# Fitting a helical minibinder to ElaA

The site on the ElaA protein from Lactobacillaceae posed a mixed chemical problem. Acidic side chains and exposed backbone lay beside proline, isoleucine and aromatic rings, so a binder had to cover nonpolar patches while leaving the polar groups with partners or water. Every structure and binding outcome described here was computed, and none was measured.

Target sequence: MWKIKKFEELTTDELFEILRLRVSIFVVEQERIYQEVDEVDKHAIHIFNWEDGRVIAYARVFKENDVAVFGRVGVKKSLRGNGLANELMEKIFDVLNSEFKNDKVKIIAQTEVQRFYEKWGFTVIGEPYIHEHTPHIDMQLVK

Starting 73-residue minibinder: NLRGLTPAERRRQFRRYARQYRRYLRRLRREEGYRATERRLRLYFRRLMRFARAYYGVPPGEFSFEEFLRILR

Backbone model:
């Protein structure tokens, strides 16, 4: 079941399972050494799929310098390749359209997934750079 | 998309990204006390080469791990 909540609306169990999934993907699986849990979580809108006491897909959306940003886009490894990432993107866009309607949208994407975001209407800004041990590229939504 | 670079242009980009890794690792050591192991540096090199192949069309083996390490020093 999809849930969309502000930080203060999360239960302790929901926050725990969100962080469990994020750490498993972005730190453990990707072997990236960085502070994955940051202050952005406190003012983000959390988008997650709750299934049998677990979070199986997640993203967060927030505002930074008058720009809407989303990140931490992830799907549980065992459940990839069955359309869940597309559902997550649809929920991200629902939030962007309802809560950030008049804002420009930008993201910082790992270069390996640039093509995925291009299919969703994003285009590259600038050149790639090393961010948290991996190449990244800035992208913006073309309206 | 910067595909189609000459070998010289690819080498300049490789050096640029390796120096960005150096800057990042030096910052992590200074701020967090983190010192990357050789195993981790080989992982970073492999990720950079995968990226360079996909983004610039760099042939396999064009750059070496030893070359990467020399830049990181």
């Amino acid at each position: 079941m999809w849930k969309i909540k502000k930080f203060e609306e999360l239960t302790t169990d929901e926050l725990f399972e969100i962080l469990r999934l994020r750490v498993s993907i972005f730190v453990v699986e990707q072997e990236r050494i960085y502070q994955e849990v940051d202050e952005v979580d406190k003012h983000a809108i959390h988008i997650f799929n709750w299934e049998d006491g677990r979070v199986i897909a997640y993203a967060r959306v927030f505002k930074e310098n008058d720009v809407a940003v989303f990140g931490r886009v992830g799907v549980k490894k065992s459940l990839r390749g069955n359309g869940l990432a597309n559902e997550l993107m649809e929920k991200i866009f629902d939030v962007l359209n309802s809560e950030f309607k008049n804002d420009k949208v930008k993201i910082i994407a790992q270069t390996e997934v640039q093509r995925f975001y291009e299919k969703w209407g994003f285009t590259v800004i600038g050149e790639p750079y090393i961010h948290e041990h991996t190449p990244h590229i800035d992208m913006q939504l073309v309206k | 998309n910067l595909r189609g670079l000459t070998p010289a242009e690819r080498r300049r980009q490789f050096r640029r990204y390796a120096r960005q890794y150096r800057r990042y690792l030096r910052r992590l050591r200074r701020e967090e006390g983190y010192r990357a192991t050789e195993r981790r540096l080989r992982l970073y090199f492999r990720r950079l080469m995968r990226f360079a192949r996909a983004y610039y069309g760099v042939p396999p083996g064009e750059f070496s791990f030893e070359e990467f390490l020399r830049i990181l020093r």

The binder's helix 1 ran along the target from Glu127 to His133, a short strand and its flanking loops. Helix 2 reached the target's Gln30, Glu31 and Ile33, as well as Thr111, Glu112, Pro128 and Pro135. Each trial edited the working design, meaning the best so far, and was compared with it.

## The binder's aromatic face

Trial 1, Y17M/L43K/F51Q, was predicted to impair binding severely. The binder's Tyr17 had covered the target's Pro128 to Ile130 and hydrogen-bonded to the Pro128 backbone. Binder Leu43 had rested on target Glu31, and binder Phe51 on target Thr111, Pro128 and Pro135. Prolines pair well with aromatic rings, so removing these rings may have been costly, but the variant had no reliable pose to inspect.

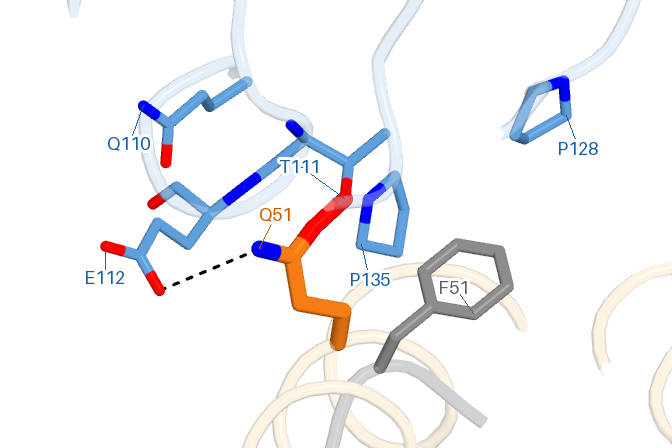
F51Q near target Thr111, Pro128 and Pro135, with the old side chain gray, the new one orange and target residues blue. Throughout, dashed lines are the polar contacts of just the one model drawn; only those that persist from model to model count as bonds in the text.

In trial 2, Y24M/F51N/Y55L ranked far worse. It removed the binder rings that had lain against the target's Glu132 and His133 (Tyr24), the threonine and proline patch (Phe51), and Pro128 (Tyr55). Again the binder could not be placed with confidence, and the losses could not be separated.

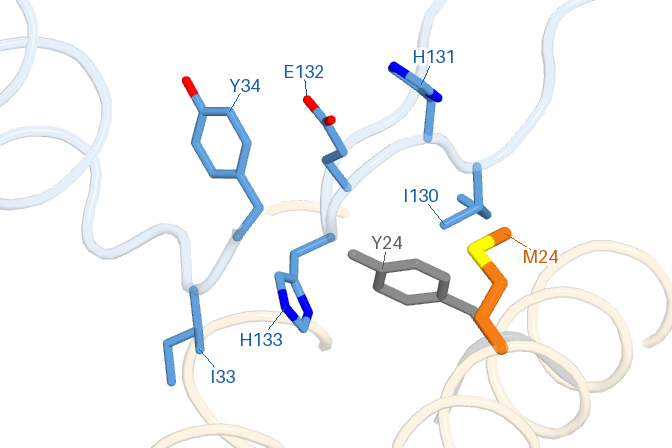
Y24M, with the variant laid onto the earlier design's pose, near target Ile130 to His133.

Y24F/L43F/F51I, in trial 3, gave a much poorer predicted binder. Position 24 lost its hydroxyl, position 43 gained bulk beside target Glu31, and position 51 traded a flat ring for a branched chain. The pose was uncertain, but hydrophobic character alone was apparently insufficient.

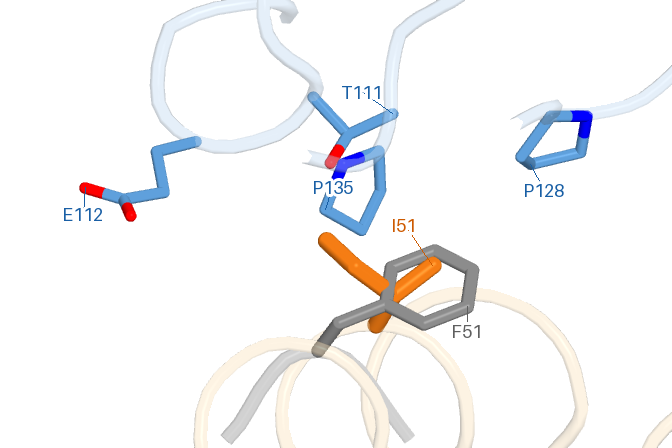
F51I beside target Thr111, Glu112, Pro128 and Pro135.

Trial 4 made Y21F/F51L, which was computed to be unfavorable. The binder's Tyr21 had touched target Ile130 and hydrogen-bonded to the His133 backbone. Phenylalanine lacks that hydroxyl, and leucine at 51 offers the prolines no ring. Without a dependable pose, either explanation remained open.

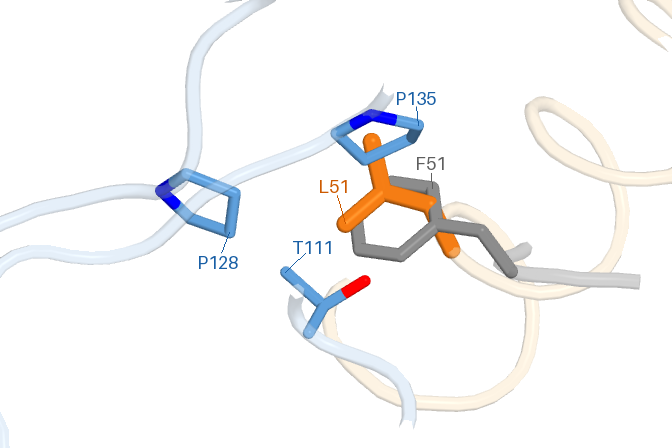
F51L beside target Thr111, Pro128 and Pro135.

With Y21L/Y24E/E32Y in trial 5, the modelled interaction got stronger. The binder's Leu21 kept the packing on target Ile130 and His133 but gave up the hydrogen bond. Where tyrosine had only packed, binder Glu24 hydrogen-bonded to the target's Glu132 and His133 backbone and to the His133 side chain. Binder Tyr32 just grazed target Gln35. Elsewhere, binder Arg40 gained a bond to the target's Glu31 backbone, while binder Tyr17 lost its bond to Pro128. A carboxylate suits exposed backbone NH groups, making Glu24 a plausible but unisolated source of the gain. This became the working design.

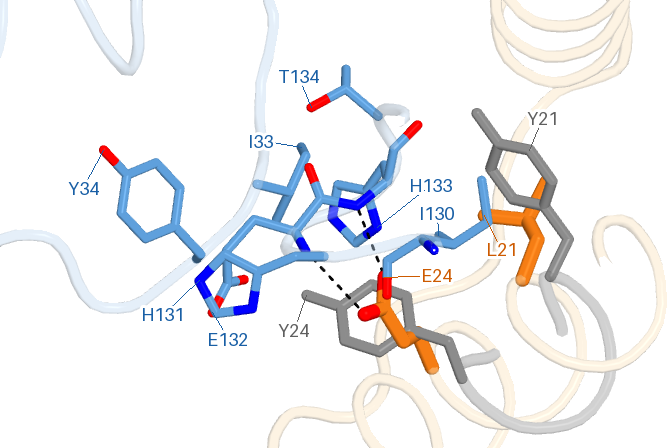
Y24E and Y21L against target Ile130 to Thr134.

Trial 6, L43M/F51Y/Y56H, ranked worse. The binder's Met43 and Tyr51 kept their predecessors' partners, while His56 lost a marginal touch on target Pro128. Binder Arg47 reached target Thr134, but binder Tyr55 left target Pro128, Tyr17 left target Tyr129, and Arg40 lost its backbone bond. Even conservative edits seemed able to disturb neighboring contacts.

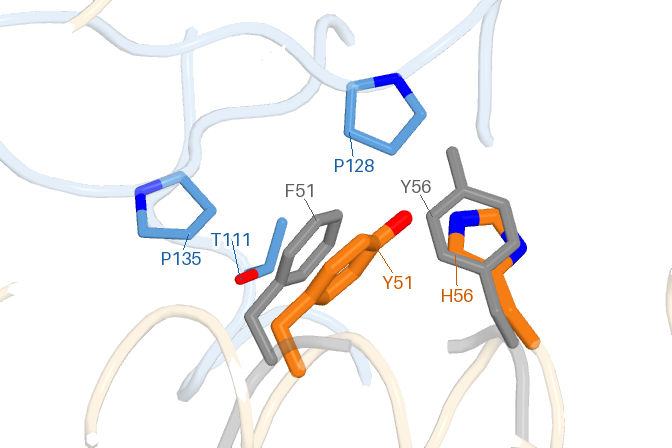
F51Y and Y56H near target Thr111, Pro128 and Pro135.

## The target's Glu127 to His133 stretch

L2R/A52L/R73Q, in trial 7, was predicted to improve binding. In the binder's N-terminal loop, Leu2 had lain on target Pro128, whereas Arg2 formed a salt bridge with target Glu127. Binder Tyr17 also regained its backbone bond. Positions 52 and 73 had no steady target contact before or after, so charge pairing was the most visible explanation, though indirect effects were possible. All three edits were carried forward.

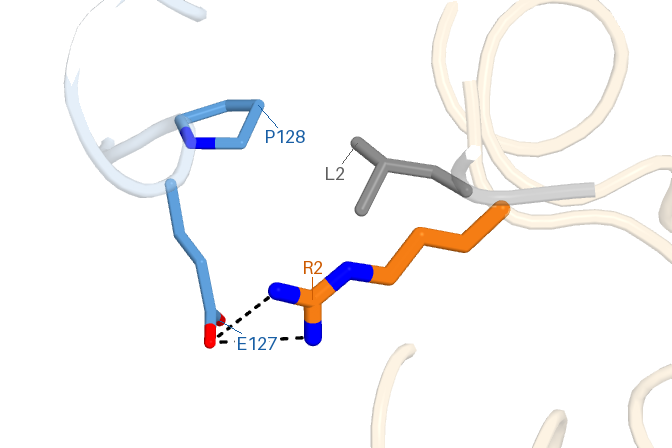
L2R beside target Glu127 and Pro128.

In trial 8, E24F/L25K/F51H made the modelled interaction much weaker. The binder's Phe24 packed on target Ile33 and His133 but could not replace the glutamate's hydrogen bonds, a likely cost. Lys25 lost the leucine's faint contact with target His133. Binder His51 kept its packing and added a hydrogen bond to target Thr111, without rescuing the combination.

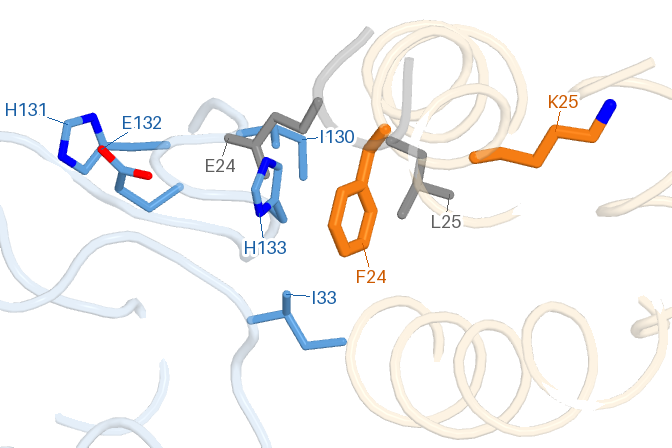
E24F and L25K near target Ile33 and Ile130 to His133.

Trial 9, Y17K/F51W/Y55M, was computed to be strongly unfavorable. The binder's Lys17 still lay along target Tyr129 and Ile130 but lost both packing and hydrogen bonding to Pro128. Binder Trp51 and Met55 retained the old contacts, while the salt bridge from binder Arg2 disappeared. Together these changes suggested a poorer fit around target Glu127 and Pro128.

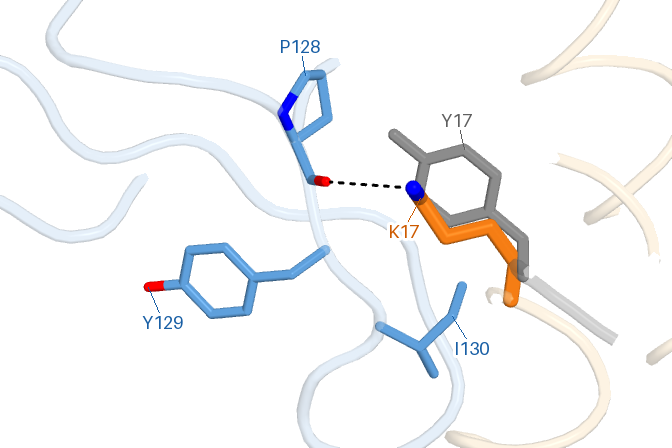
Y17K against target Pro128, Tyr129 and Ile130.

Trial 10 combined R16E/Y17K/R40K and produced a poorer predicted binder. The binder's Arg16 had paired with target Glu127 and bonded to the Pro128 backbone. Glu16 did neither and was probably repelled by the acid. Binder Lys17 kept the tyrosine's packing but not its hydrogen bond, and Lys40 kept the salt bridge to target Glu31 but lost the backbone bond.

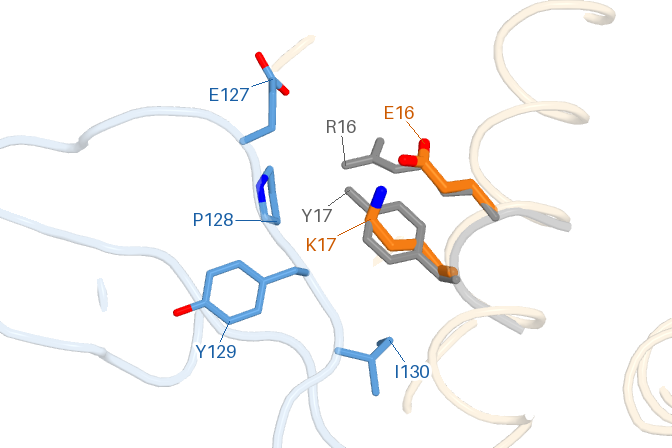
Y17K and R16E along target Glu127 to Ile130.

E24D/R39L, in trial 11, left predicted binding about the same. The binder's shorter Asp24 retained the bonds to the target's Glu132 and His133 backbone, though not the packing or the side-chain bond. Binder Leu39 gave up a salt bridge to target Glu31. The backbone bonds therefore looked like the main contribution of position 24, and the bridge looked dispensable. Neither edit was kept.

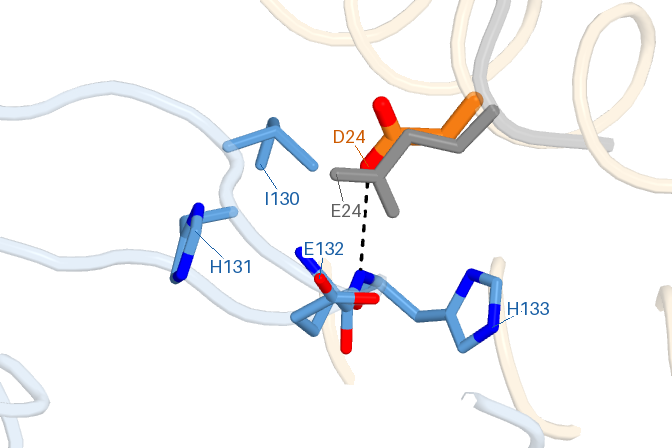
E24D beside target Ile130 to His133.

## Around the target's Glu31 to Gln35 loop

Trial 12, L28M/R40Q, ranked better. The binder's Leu28 had touched target His133, while the longer, flexible Met28 reached target Ile33 and Tyr34. Binder Gln40 kept the bond to the target's Glu31 backbone without the salt bridge. Binder Tyr32 settled onto target Gln35 and binder Tyr44 bonded to the target's Ile33 backbone, although Glu24 stopped packing on target Glu132. A closer fit to this loop plausibly outweighed the lost charge pair, and both edits joined the working design.

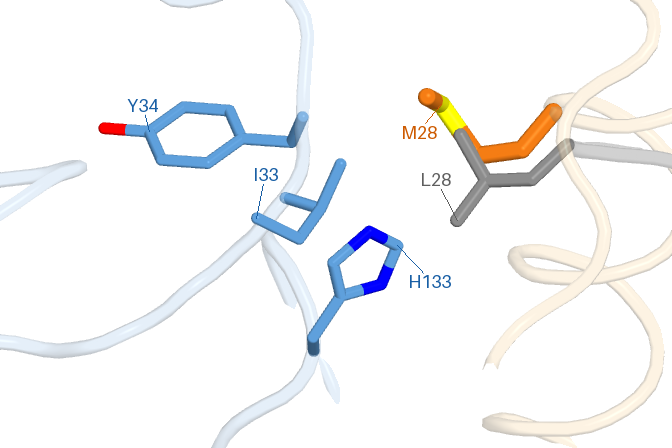
L28M near target Ile33, Tyr34 and His133.

In trial 13, Y17V/Y44W was predicted to impair binding greatly. The binder's small Val17 reached only target Ile130. Binder Trp44 still packed on target His133 but lost the bond to the Ile33 backbone. Binder Met28, Tyr32 and Gln40 each lost contact with part of the same loop, and new contacts with target Pro128 from binder Arg16 and Tyr56 evidently did not compensate.

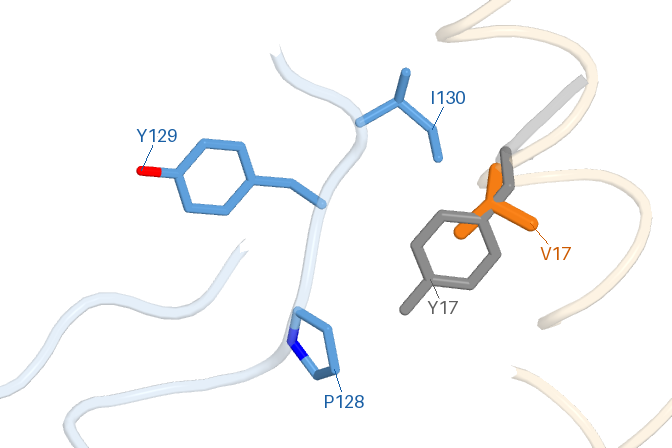
Y17V beside target Pro128, Tyr129 and Ile130.

## The target's strand and turn facing helix 1

With L21K/E24Y in trial 14, the modelled interaction got weaker. The binder's Lys21 hydrogen-bonded to target His133 but abandoned the packing on Ile130 and His133. Binder Tyr24 packed against the turn without bonding to it, and Arg16 lost its salt bridge. The target seemed to prefer the earlier arrangement, nonpolar at 21 and acidic at 24.

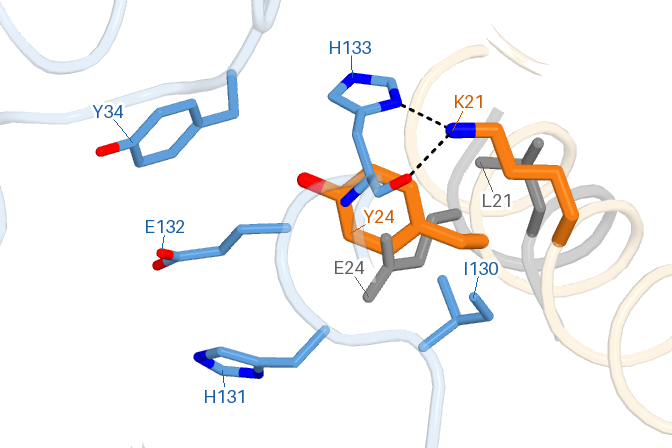
E24Y and L21K near target Tyr34 and Ile130 to His133.

Trial 15, L21R/E24D/L25E, ranked far worse. The binder's Arg21 only brushed target His133, Glu25 made no steady contact, and the Arg16 salt bridge was lost. This time binder Asp24 packed on target His133 without any hydrogen bonds. Since aspartate had been tolerated in trial 11, its bonding may have depended on neighbors such as Leu21 holding the helix in place.

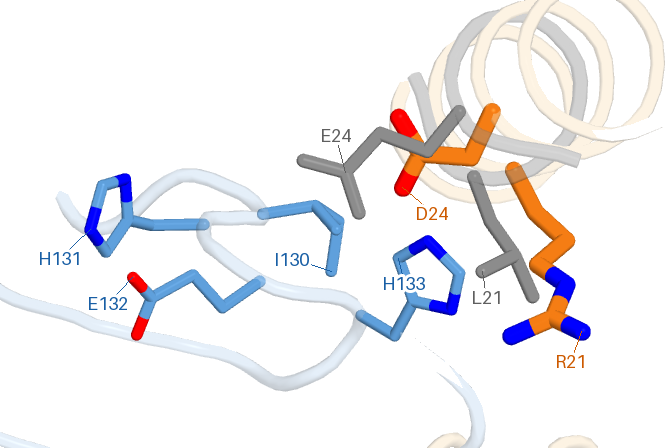
E24D and L21R beside target Ile130 to His133.

R2I/E24W/R50H, in trial 16, was computed to be highly unfavorable. The binder's Ile2 and His50 lost salt bridges to target Glu127 and Glu112, respectively. Binder Trp24 bonded to the target's Glu132 side chain but not to the backbone, and Leu21 came off target Ile130. A new bridge from binder Arg27 to target Glu132 apparently fell well short of covering these losses.

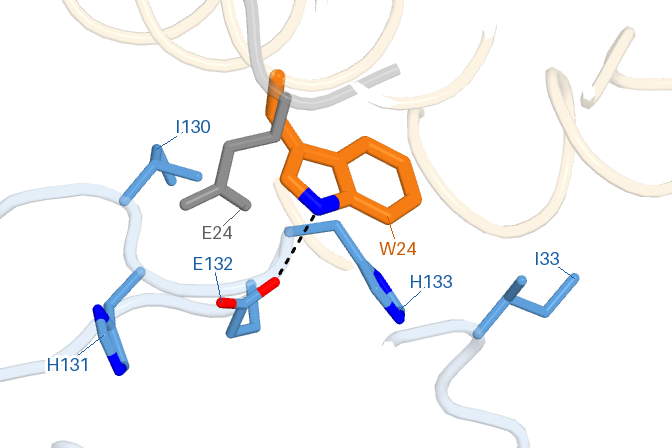
E24W near target Ile33 and Ile130 to His133.

Trial 17 made R2D/Q20S, a poorer predicted binder. The binder's Asp2 lost contact with target Glu127, as like charges would suggest. Binder Gln20 had packed on target Tyr129 and Ile130 and bonded to the Ile130 backbone. Ser20, probably too short, kept only the Ile130 packing.

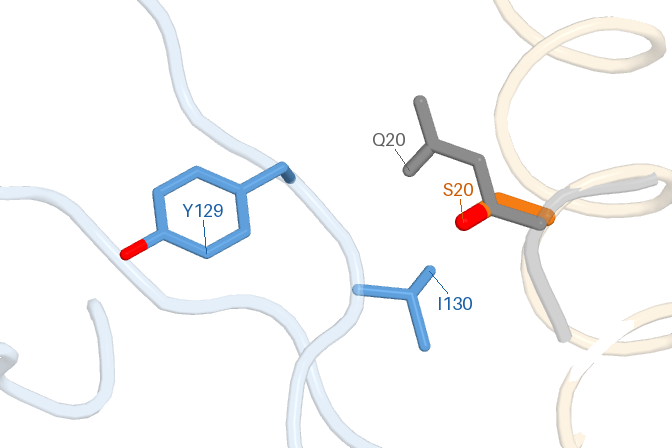
Q20S beside target Tyr129 and Ile130.

In trial 18, Y17F/R47Q was predicted to impair binding. The binder's Phe17 preserved the packing but lacked the hydroxyl that had bonded to the target's Pro128 backbone. Binder Arg16 took up a bond there and lost its salt bridge. The shorter Gln47 also lost the arginine's bond to the target's Gln30 backbone, so either edit could have been responsible.

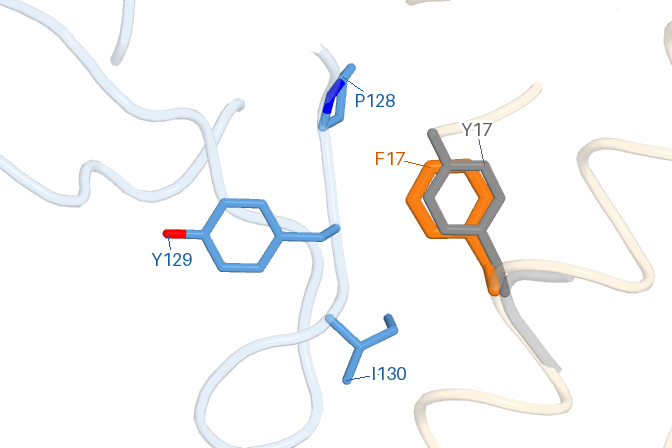
Y17F against target Pro128, Tyr129 and Ile130.

Trial 19, E24Y/Y32E, ranked far worse. These edits restored two starting residues. The binder's Tyr24 again made no hydrogen bonds to the turn, and Glu32 scarcely reached target Gln35. Binder Gln40 and Tyr44 also lost their backbone bonds, suggesting that the turn and the neighboring loop were held together as one surface.

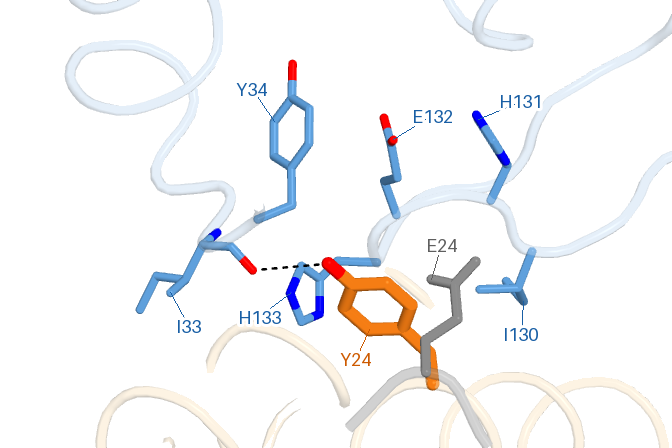
E24Y near target Ile33, Tyr34 and Ile130 to His133.

## What the target asks of a binder

The best design overall came from trial 12 and carried L2R/Y21L/Y24E/L28M/E32Y/R40Q/A52L/R73Q. It ranked far better than the start, and its interface was predicted with confidence.

Final sequence: NRRGLTPAERRRQFRRYARQLRRELRRMRREYGYRATERQLRLYFRRLMRFLRAYYGVPPGEFSFEEFLRILQ

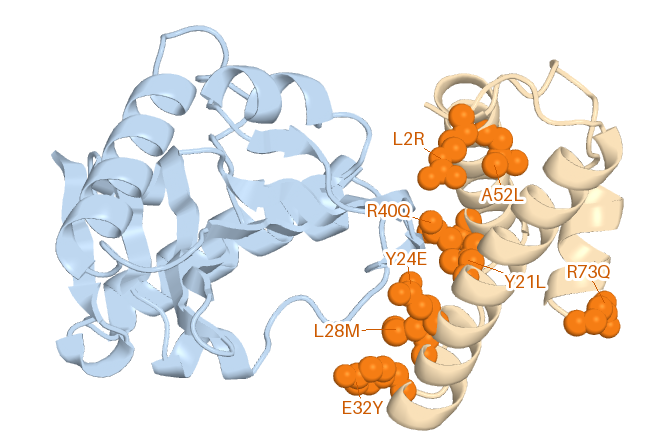
The final complex, with the target pale blue, the binder pale orange and side chains that differ from the start as orange spheres.

Because edits always came in groups, the preferences at single positions remained inferences. The predictions favored bonding to exposed target backbone: binder Tyr17 to Pro128, Gln20 to Ile130, Gln40 to Glu31, Tyr44 to Ile33 and Arg47 to Gln30. They also favored a carboxylate at binder position 24 for the target's Glu132 and His133 turn, with glutamate the safer choice.

For packing, they favored binder Leu21 on target Ile130 and His133, Met28 on target Ile33 and Tyr34, and Tyr32 on target Gln35. Binder Phe51 and Tyr55 covered the proline patch, and every variant that replaced Phe51 ranked worse, even with another ring.

Arginine was favored at binder positions 2 and 16 for target Glu127, and at 50 for target Glu112, whereas salt bridges to target Glu31 appeared optional. The predictions argued against acids at binder positions 2 and 16, charges at 21, bulky rings at 24, and replacements at 17, 20, 44 or 47 that could no longer bond to the backbone.